# Nanobody mutations against a bacterial RidA family protein

An aspartate on one helix of the target, a bacterial RidA family protein, sat in the middle of the modelled site, ringed by hydrogen bonds from the starting nanobody's CDR2. All structures and changes in binding described here came from computation, not measurement.

Target sequence: MEITSIDPQGRSYAQGALLTGATRLLYISGQVPETPDGAVPGDFEAQCRLAWDNVLGVLARAGLSKEHLVKVTVFLSDRRHREANSRIRHEVLGGHSPALTVVITGIYDEAWLLEIEAVAAA

Starting nanobody: QVQLVESGGGSVQAGGSLRLSCAASGVTSDIYYMGWFRQAPGKQREFVAAIMILTGSTYYADSVKGRFTITRDNAKNTMYLQMDSLKPEDTAVYYCNAVASTPGGQLQKYWGQGTQVTVSS

Folding the sequences together gives this model.
Amino acid sequence: MEITSIDPQGRSYAQGALLTGATRLLYISGQVPETPDGAVPGDFEAQCRLAWDNVLGVLARAGLSKEHLVKVTVFLSDRRHREANSRIRHEVLGGHSPALTVVITGIYDEAWLLEIEAVAAA
Amino acid sequence: QVQLVESGGGSVQAGGSLRLSCAASGVTSDIYYMGWFRQAPGKQREFVAAIMILTGSTYYADSVKGRFTITRDNAKNTMYLQMDSLKPEDTAVYYCNAVASTPGGQLQKYWGQGTQVTVSS
């Protein structure tokens, strides 16, 4: 299996991700900034890291890691979170460059400042 | 099965410090999350602090942020809660919990029996 990054942009995303020879697909439901017991941090950076921790947790339970991510979609509650979102994603992905969409939108619960869904492959 | 044992509770005066410990035993390799909750008399159990095992990320309730610090010693499978600048409103039974994956892929929550913290004026 191979993931080819098309035009990687240097902040851990690419214009496309071409998947070749995968035999397994993992669809990751939107991960919200909650601990397993429902706690939600007050600030965006803590929420963003927690939502990513939850994405990484789903990957790990499927025997995968961040390098298997093909597509990431981030829903942000407010434009003011754009810089922190980009910075934290880069810290988490470390140079891995999946295809990425980020949109500003209402989130299902008013306390959630972001939600992250993803697709992974192996 | 995961088993959790809290220790380190006691009585202190306001402004004092305590360190709680939570030792995990049994099948601990599948633990993804460890945390502390507390329950004061007549109140609902509330979140205090948590650590995500995969990343080491820590999270705190607003009421304790800046005063409490959660850490974990991976070699000993022990989680700690350092509680500084304690206030009478921190008086509660403190419970540790953990979330682990079972062999069938389901998540299981485990709770300790609790340890009493009393902060006097």

Residues are numbered sequentially along each chain, not by an antibody scheme. The aspartate was target D53, flanked by L50, L56 and R61 on the helical side of the site and by a loop running from T35 to D43. A script chose the mutations, and each candidate was built from and compared with the best design at that point, called the parent.

## 1. Y32R

The binder's Y32, in CDR1, lay against target R61. The complex with the Y32R candidate was predicted to be less tight than the parent's, and the mutation was dropped. No reliable binding geometry emerged. Placing an arginine beside another arginine probably introduced charge repulsion.

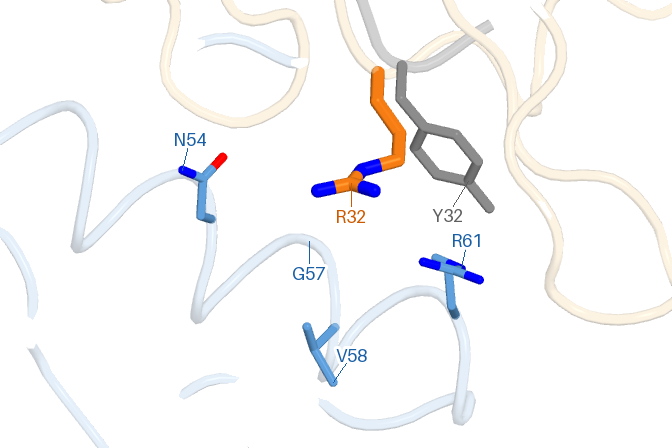
Y32R near target N54, G57, V58 and R61, with the old side chain in gray, the new one in orange and target residues in blue. Here and below, any dashes link polar atoms that lie close in one sampled model; the text follows the consensus of the predictions, so the two can differ.

## 2. Q106T

Q106, in the binder's CDR3, had no consistent contact with the target. Q106T came out as a probable wash in the prediction, so the parent stayed. Threonine did not engage the target either, which likely explains the indifference. Elsewhere, binder Y59 gained a hydrogen bond to the backbone of target R49, without evident benefit.

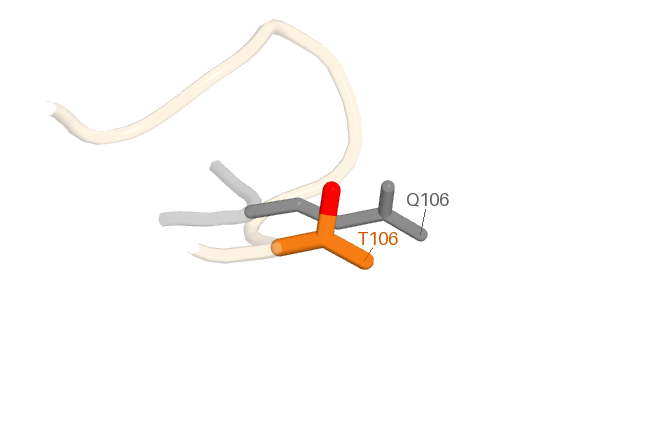
Q106T, with no target residue close enough to be drawn.

## 3. Y32D/M52K

This candidate placed charges at binder Y32, which touched target R61, and at M52 in CDR2, which rested against target D53. With both mutations, predicted affinity fell sharply, and the pair was discarded. The complex could not be modelled with confidence. Although each new charge seemed to complement its neighbor, lysine may have been costly to bury near target P36 and L50. The two effects could not be separated.

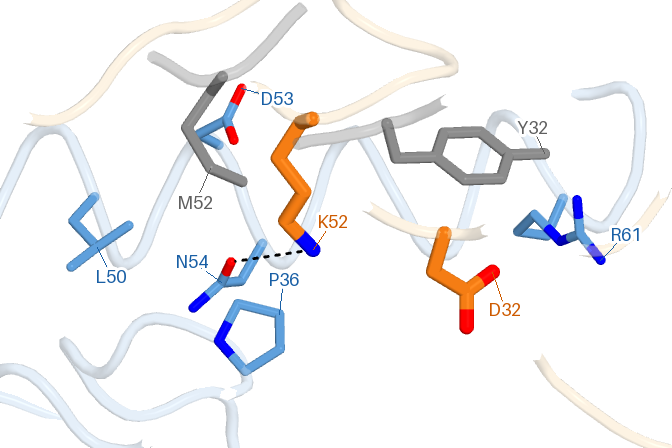
Y32D/M52K with target P36, L50, D53, N54 and R61.

## 4. T55Y/V99H

Binder T55, in CDR2, sat against target D53 and hydrogen-bonded to it, while V99 in CDR3 only grazed target P36. T55Y/V99H severely impaired predicted binding and was not kept. The candidate had no dependable placement on the target. Tyrosine may have been too long to reproduce threonine's close hydrogen bond, though the bulkier, more polar histidine could also have been responsible.

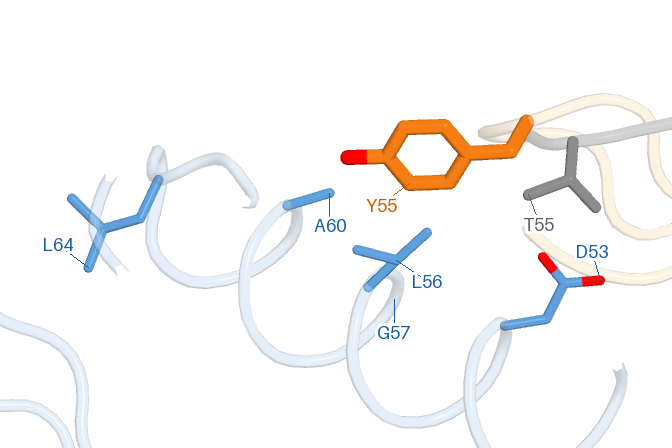
T55Y with target D53, L56, G57, A60 and L64.

## 5. M52F/G105L

Binder M52 leaned on target D53, and G105 in CDR3 made no lasting contact. The M52F/G105L complex was predicted to be tighter than the parent's, and this candidate became the new parent.

F52 reached target P36 and L50 as well as D53, and binder K109 gained a hydrogen bond to the P36 backbone. L105 stayed clear of the target. Better filling of the nonpolar space between loop and helix was a plausible cause, but neither mutation was tried alone.

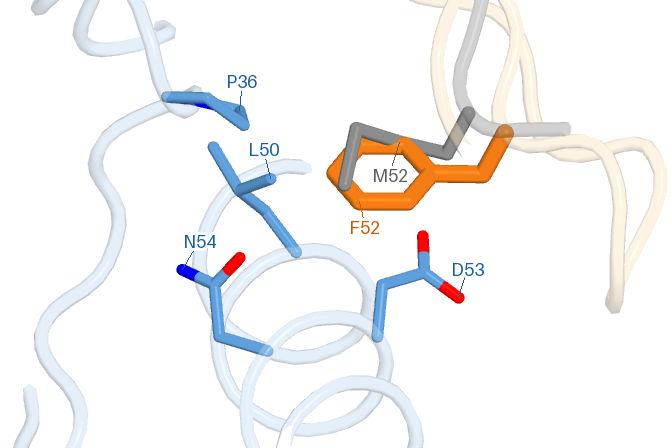
M52F with target P36, L50, D53 and N54.

## 6. S57N

The binder's S57, in CDR2, donated a hydrogen bond to target D53. The prediction marked S57N as a probable improvement, and it was carried forward. Asparagine kept the bond and also nestled against D53, although binder Y59 lost its contact with target P41. The slightly longer neutral donor apparently fitted the aspartate more snugly.

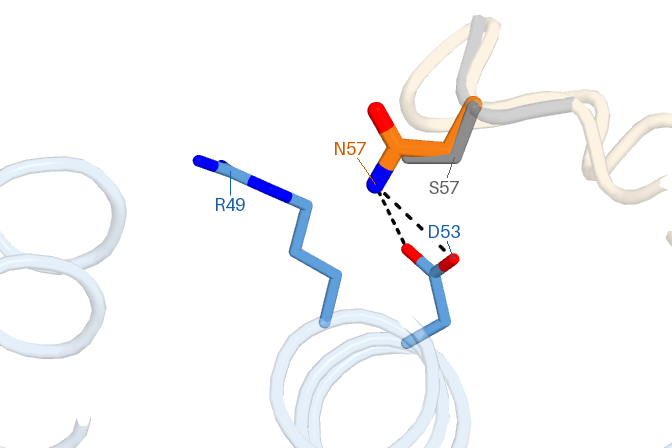
S57N with target R49 and D53.

## 7. Y33F/N57K

Binder Y33, in CDR1, covered target T35 and P36, and N57 held target D53 through close contact and a hydrogen bond. With Y33F/N57K in the binder, expected affinity dropped steeply, and the parent was retained. No trustworthy complex was obtained. Lysine may have been too long for the crowded space around D53 despite its favorable charge, but a cost from removing the Y33 hydroxyl could not be excluded.

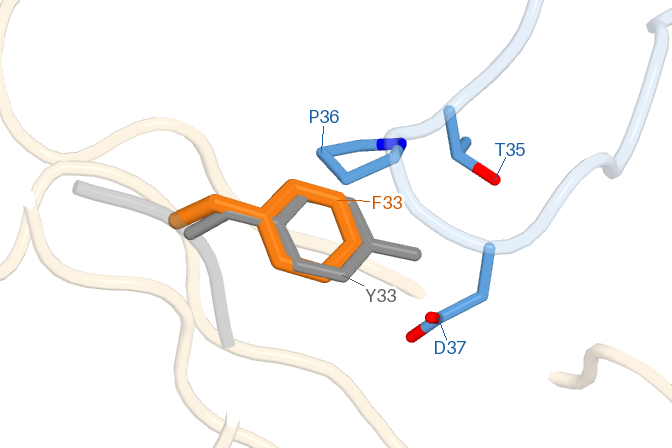
Y33F with target T35, P36 and D37.

## 8. Y32W/F52L

In this parent, binder Y32 touched target P36, and F52 lay against L50 and D53. Y32W/F52L weakened predicted binding and was set aside. W32 spanned target P36 and R61, while L52 kept the same partners as phenylalanine. Since nothing obvious was lost, the contacts did not explain the decline.

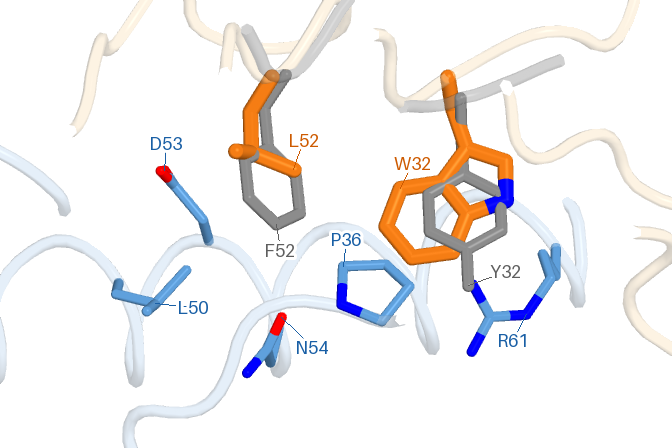
Y32W/F52L with target P36, L50, D53, N54 and R61.

## 9. F52I

Here only binder F52, the neighbor of target L50 and D53, was changed. The F52I complex was computed to be about as tight as the parent's, so phenylalanine stayed. Isoleucine met the same target residues, suggesting that an aromatic ring was not essential in this background.

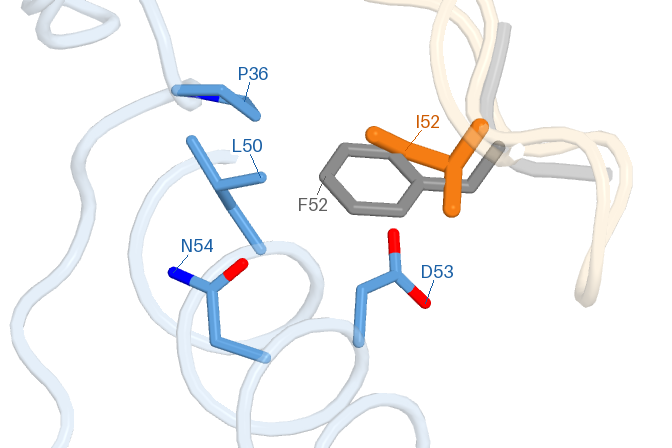
F52I with target P36, L50, D53 and N54.

## 10. N97K

Binder N97, at the base of CDR3, only brushed target D37 in this parent. N97K was a probable impairment by the prediction and went no further.

K97 formed a salt bridge with D37, and binder Y32 gained a hydrogen bond to target R61. However, binder V99 left target P36, S101 lost its hydrogen bond to R61, and K109 lost its bond to the P36 backbone. Accommodating the lysine seemingly disturbed CDR3 more than the new ion pair could repay.

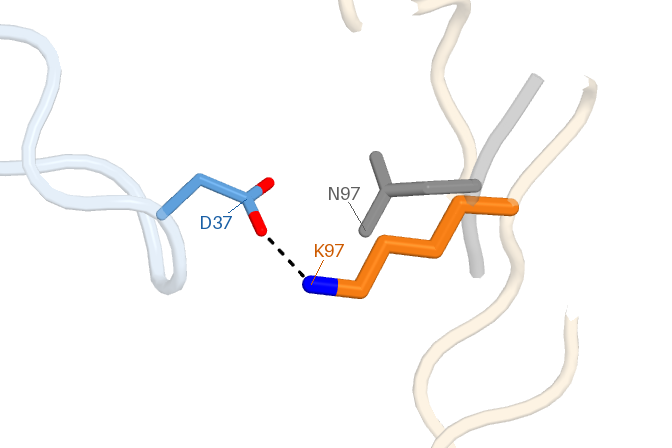
N97K with target D37.

## 11. Y32E/Q106G

Binder Y32 rested on target P36, while Q106 still had no regular partner. When the binder carried Y32E/Q106G, its predicted affinity rose, and the candidate replaced the parent.

E32 lay along target R61 and formed a salt bridge with it. Binder L107 also came against R61, whereas S101 lost its hydrogen bond there. Charge pairing was a reasonable explanation, consistent with the Y32R result. Still, G106 may have helped by letting CDR3 bend differently, even without touching the target.

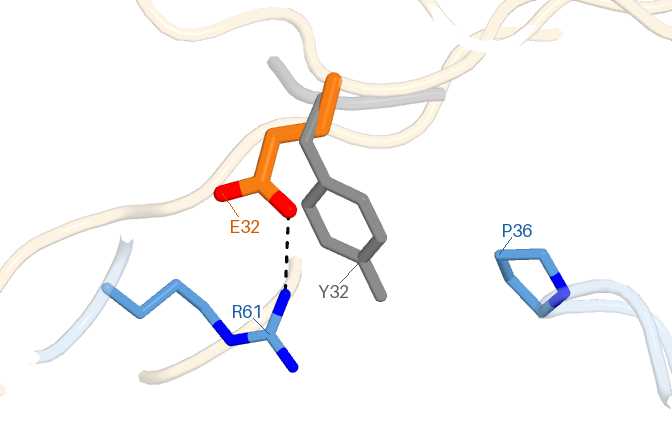
Y32E with target P36 and R61.

## 12. N97D

In the new parent, binder N97 hydrogen-bonded to target D37. N97D greatly reduced predicted binding and was rejected. Modelling gave no convincing arrangement of the complex. Aspartate is nearly the same size as asparagine, so the likely problem was chemical: a hydrogen-bond donor had become a negative charge facing another one.

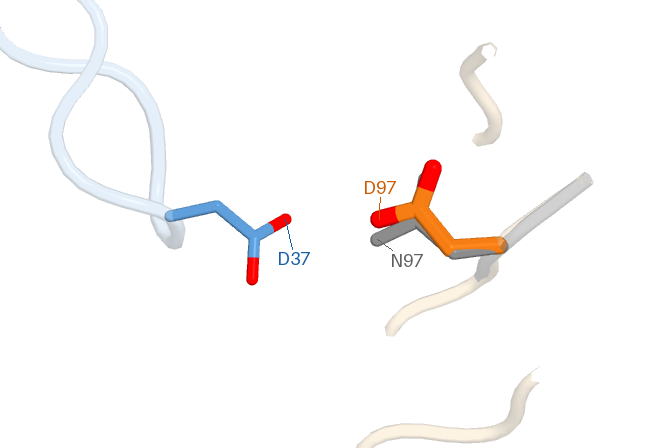
N97D beside target D37, with the candidate laid onto the parent's pose.

## 13. L54I/Y59F

Both positions lay in CDR2. Binder L54 contacted target L56, while Y59 sat on L50 and hydrogen-bonded to D53 and the backbone of R49 and L50. The L54I/Y59F complex was predicted to be far less tight than the parent's, which remained in place.

F59 lay against target A46, R49 and L50 but had no hydroxyl to make the hydrogen bonds. I54 left L56 and merely skimmed A60. Either loss could have mattered, so these conservative-looking substitutions shared the blame.

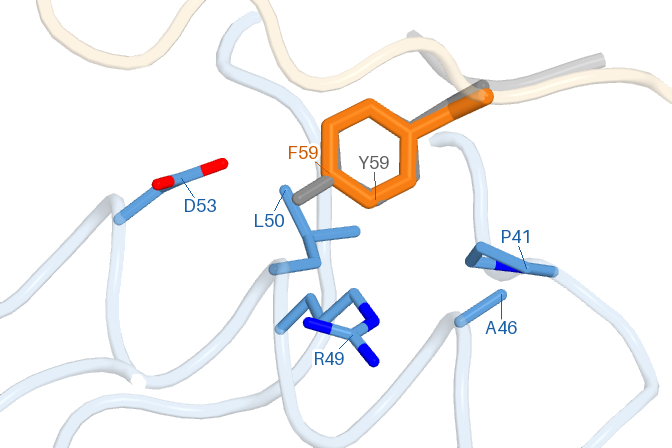
Y59F with target P41, A46, R49, L50 and D53.

## 14. V99A/S101T

In the binder's CDR3, V99 touched target P36 and S101 touched R61. V99A/S101T was predicted to be a probable setback and was not adopted. Both new residues kept those partners, leaving no clear explanation in the contacts. Alanine may have covered the proline less fully, or threonine's extra methyl may have fitted poorly.

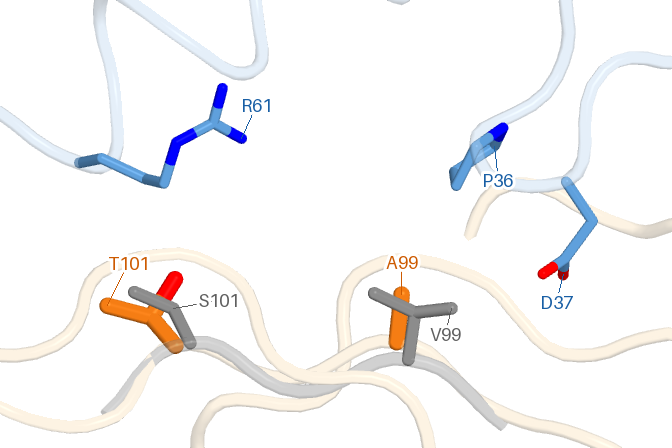
V99A/S101T with target P36, D37 and R61.

## 15. F52L

Binder F52 bridged target P36, L50 and D53 in this parent. With F52L alone, predicted affinity fell a long way, and phenylalanine was kept. The binding mode became uncertain. Because isoleucine had been tolerated in an earlier parent, side-chain shape or the surrounding mutations probably mattered more than greasiness alone.

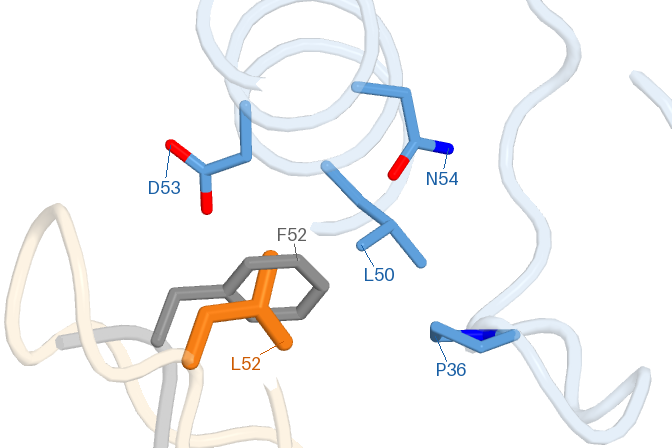
F52L with target P36, L50, D53 and N54.

## 16. F52M/L107M

This candidate restored methionine at binder position 52, among target P36, L50 and D53, and replaced L107, which lay against target R61. F52M/L107M impaired computed binding, and the parent stood. M52 kept phenylalanine's partners, but M107 left R61 and made only glancing contact with P36. That lost contact, or the greater flexibility of either methionine, might have accounted for the decline.

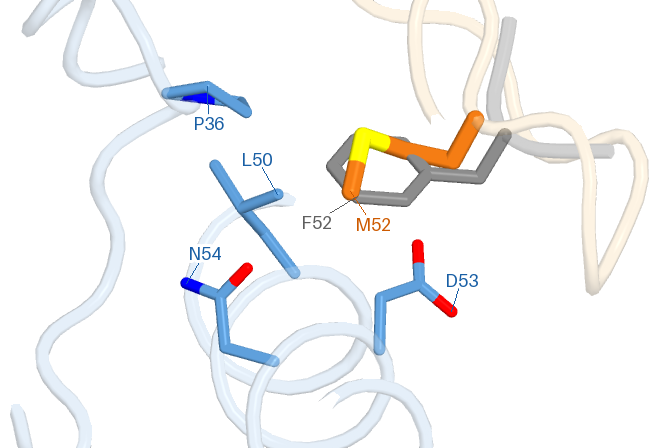
F52M with target P36, L50, D53 and N54.

## The final design and what the target wants

The best design overall was candidate 11, which carried Y32E/M52F/S57N/G105L/Q106G relative to the start. It was predicted to bind far better than the starting nanobody, with a confidently modelled interface.

Final nanobody: QVQLVESGGGSVQAGGSLRLSCAASGVTSDIEYMGWFRQAPGKQREFVAAIFILTGNTYYADSVKGRFTITRDNAKNTMYLQMDSLKPEDTAVYYCNAVASTPGLGLQKYWGQGTQVTVSS

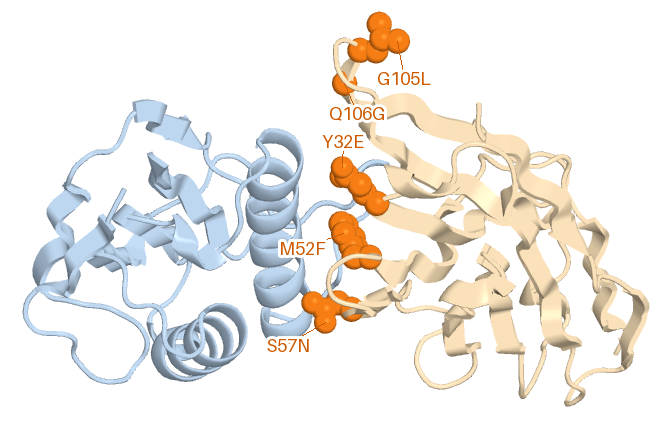
The final complex, with the target in pale blue, the binder in pale orange and side chains that differ from the start as orange spheres.

The predictions favored compact or well-placed neutral donors around target D53: binder T55, N57 and the hydroxyl of Y59, which also bonded to the helix backbone. Beside them, position 52 suited a hydrophobic side chain of the right shape between target P36 and L50. Phenylalanine served, isoleucine matched it in one parent, and leucine fared poorly. Binder L54 covered target L56.

At target R61, the favored design offered glutamate at position 32, with S101 and L107 alongside. On the target's loop, binder Y33 and V99 covered P36, while N97 and K109 engaged D37. The framework added F37 against target D37, F47 against T35 and A39, and K65 paired with D43, although none of these was varied. Positions 105 and 106 had no persistent target contact.

The predictions argued against like charges facing target R61 or D37, and against assuming that an opposite charge would help, since every candidate with a new lysine near D53 or D37 did worse. They also favored leaving the Y59 hydroxyl, L54 and the small T55 intact, though that evidence came only from paired mutations.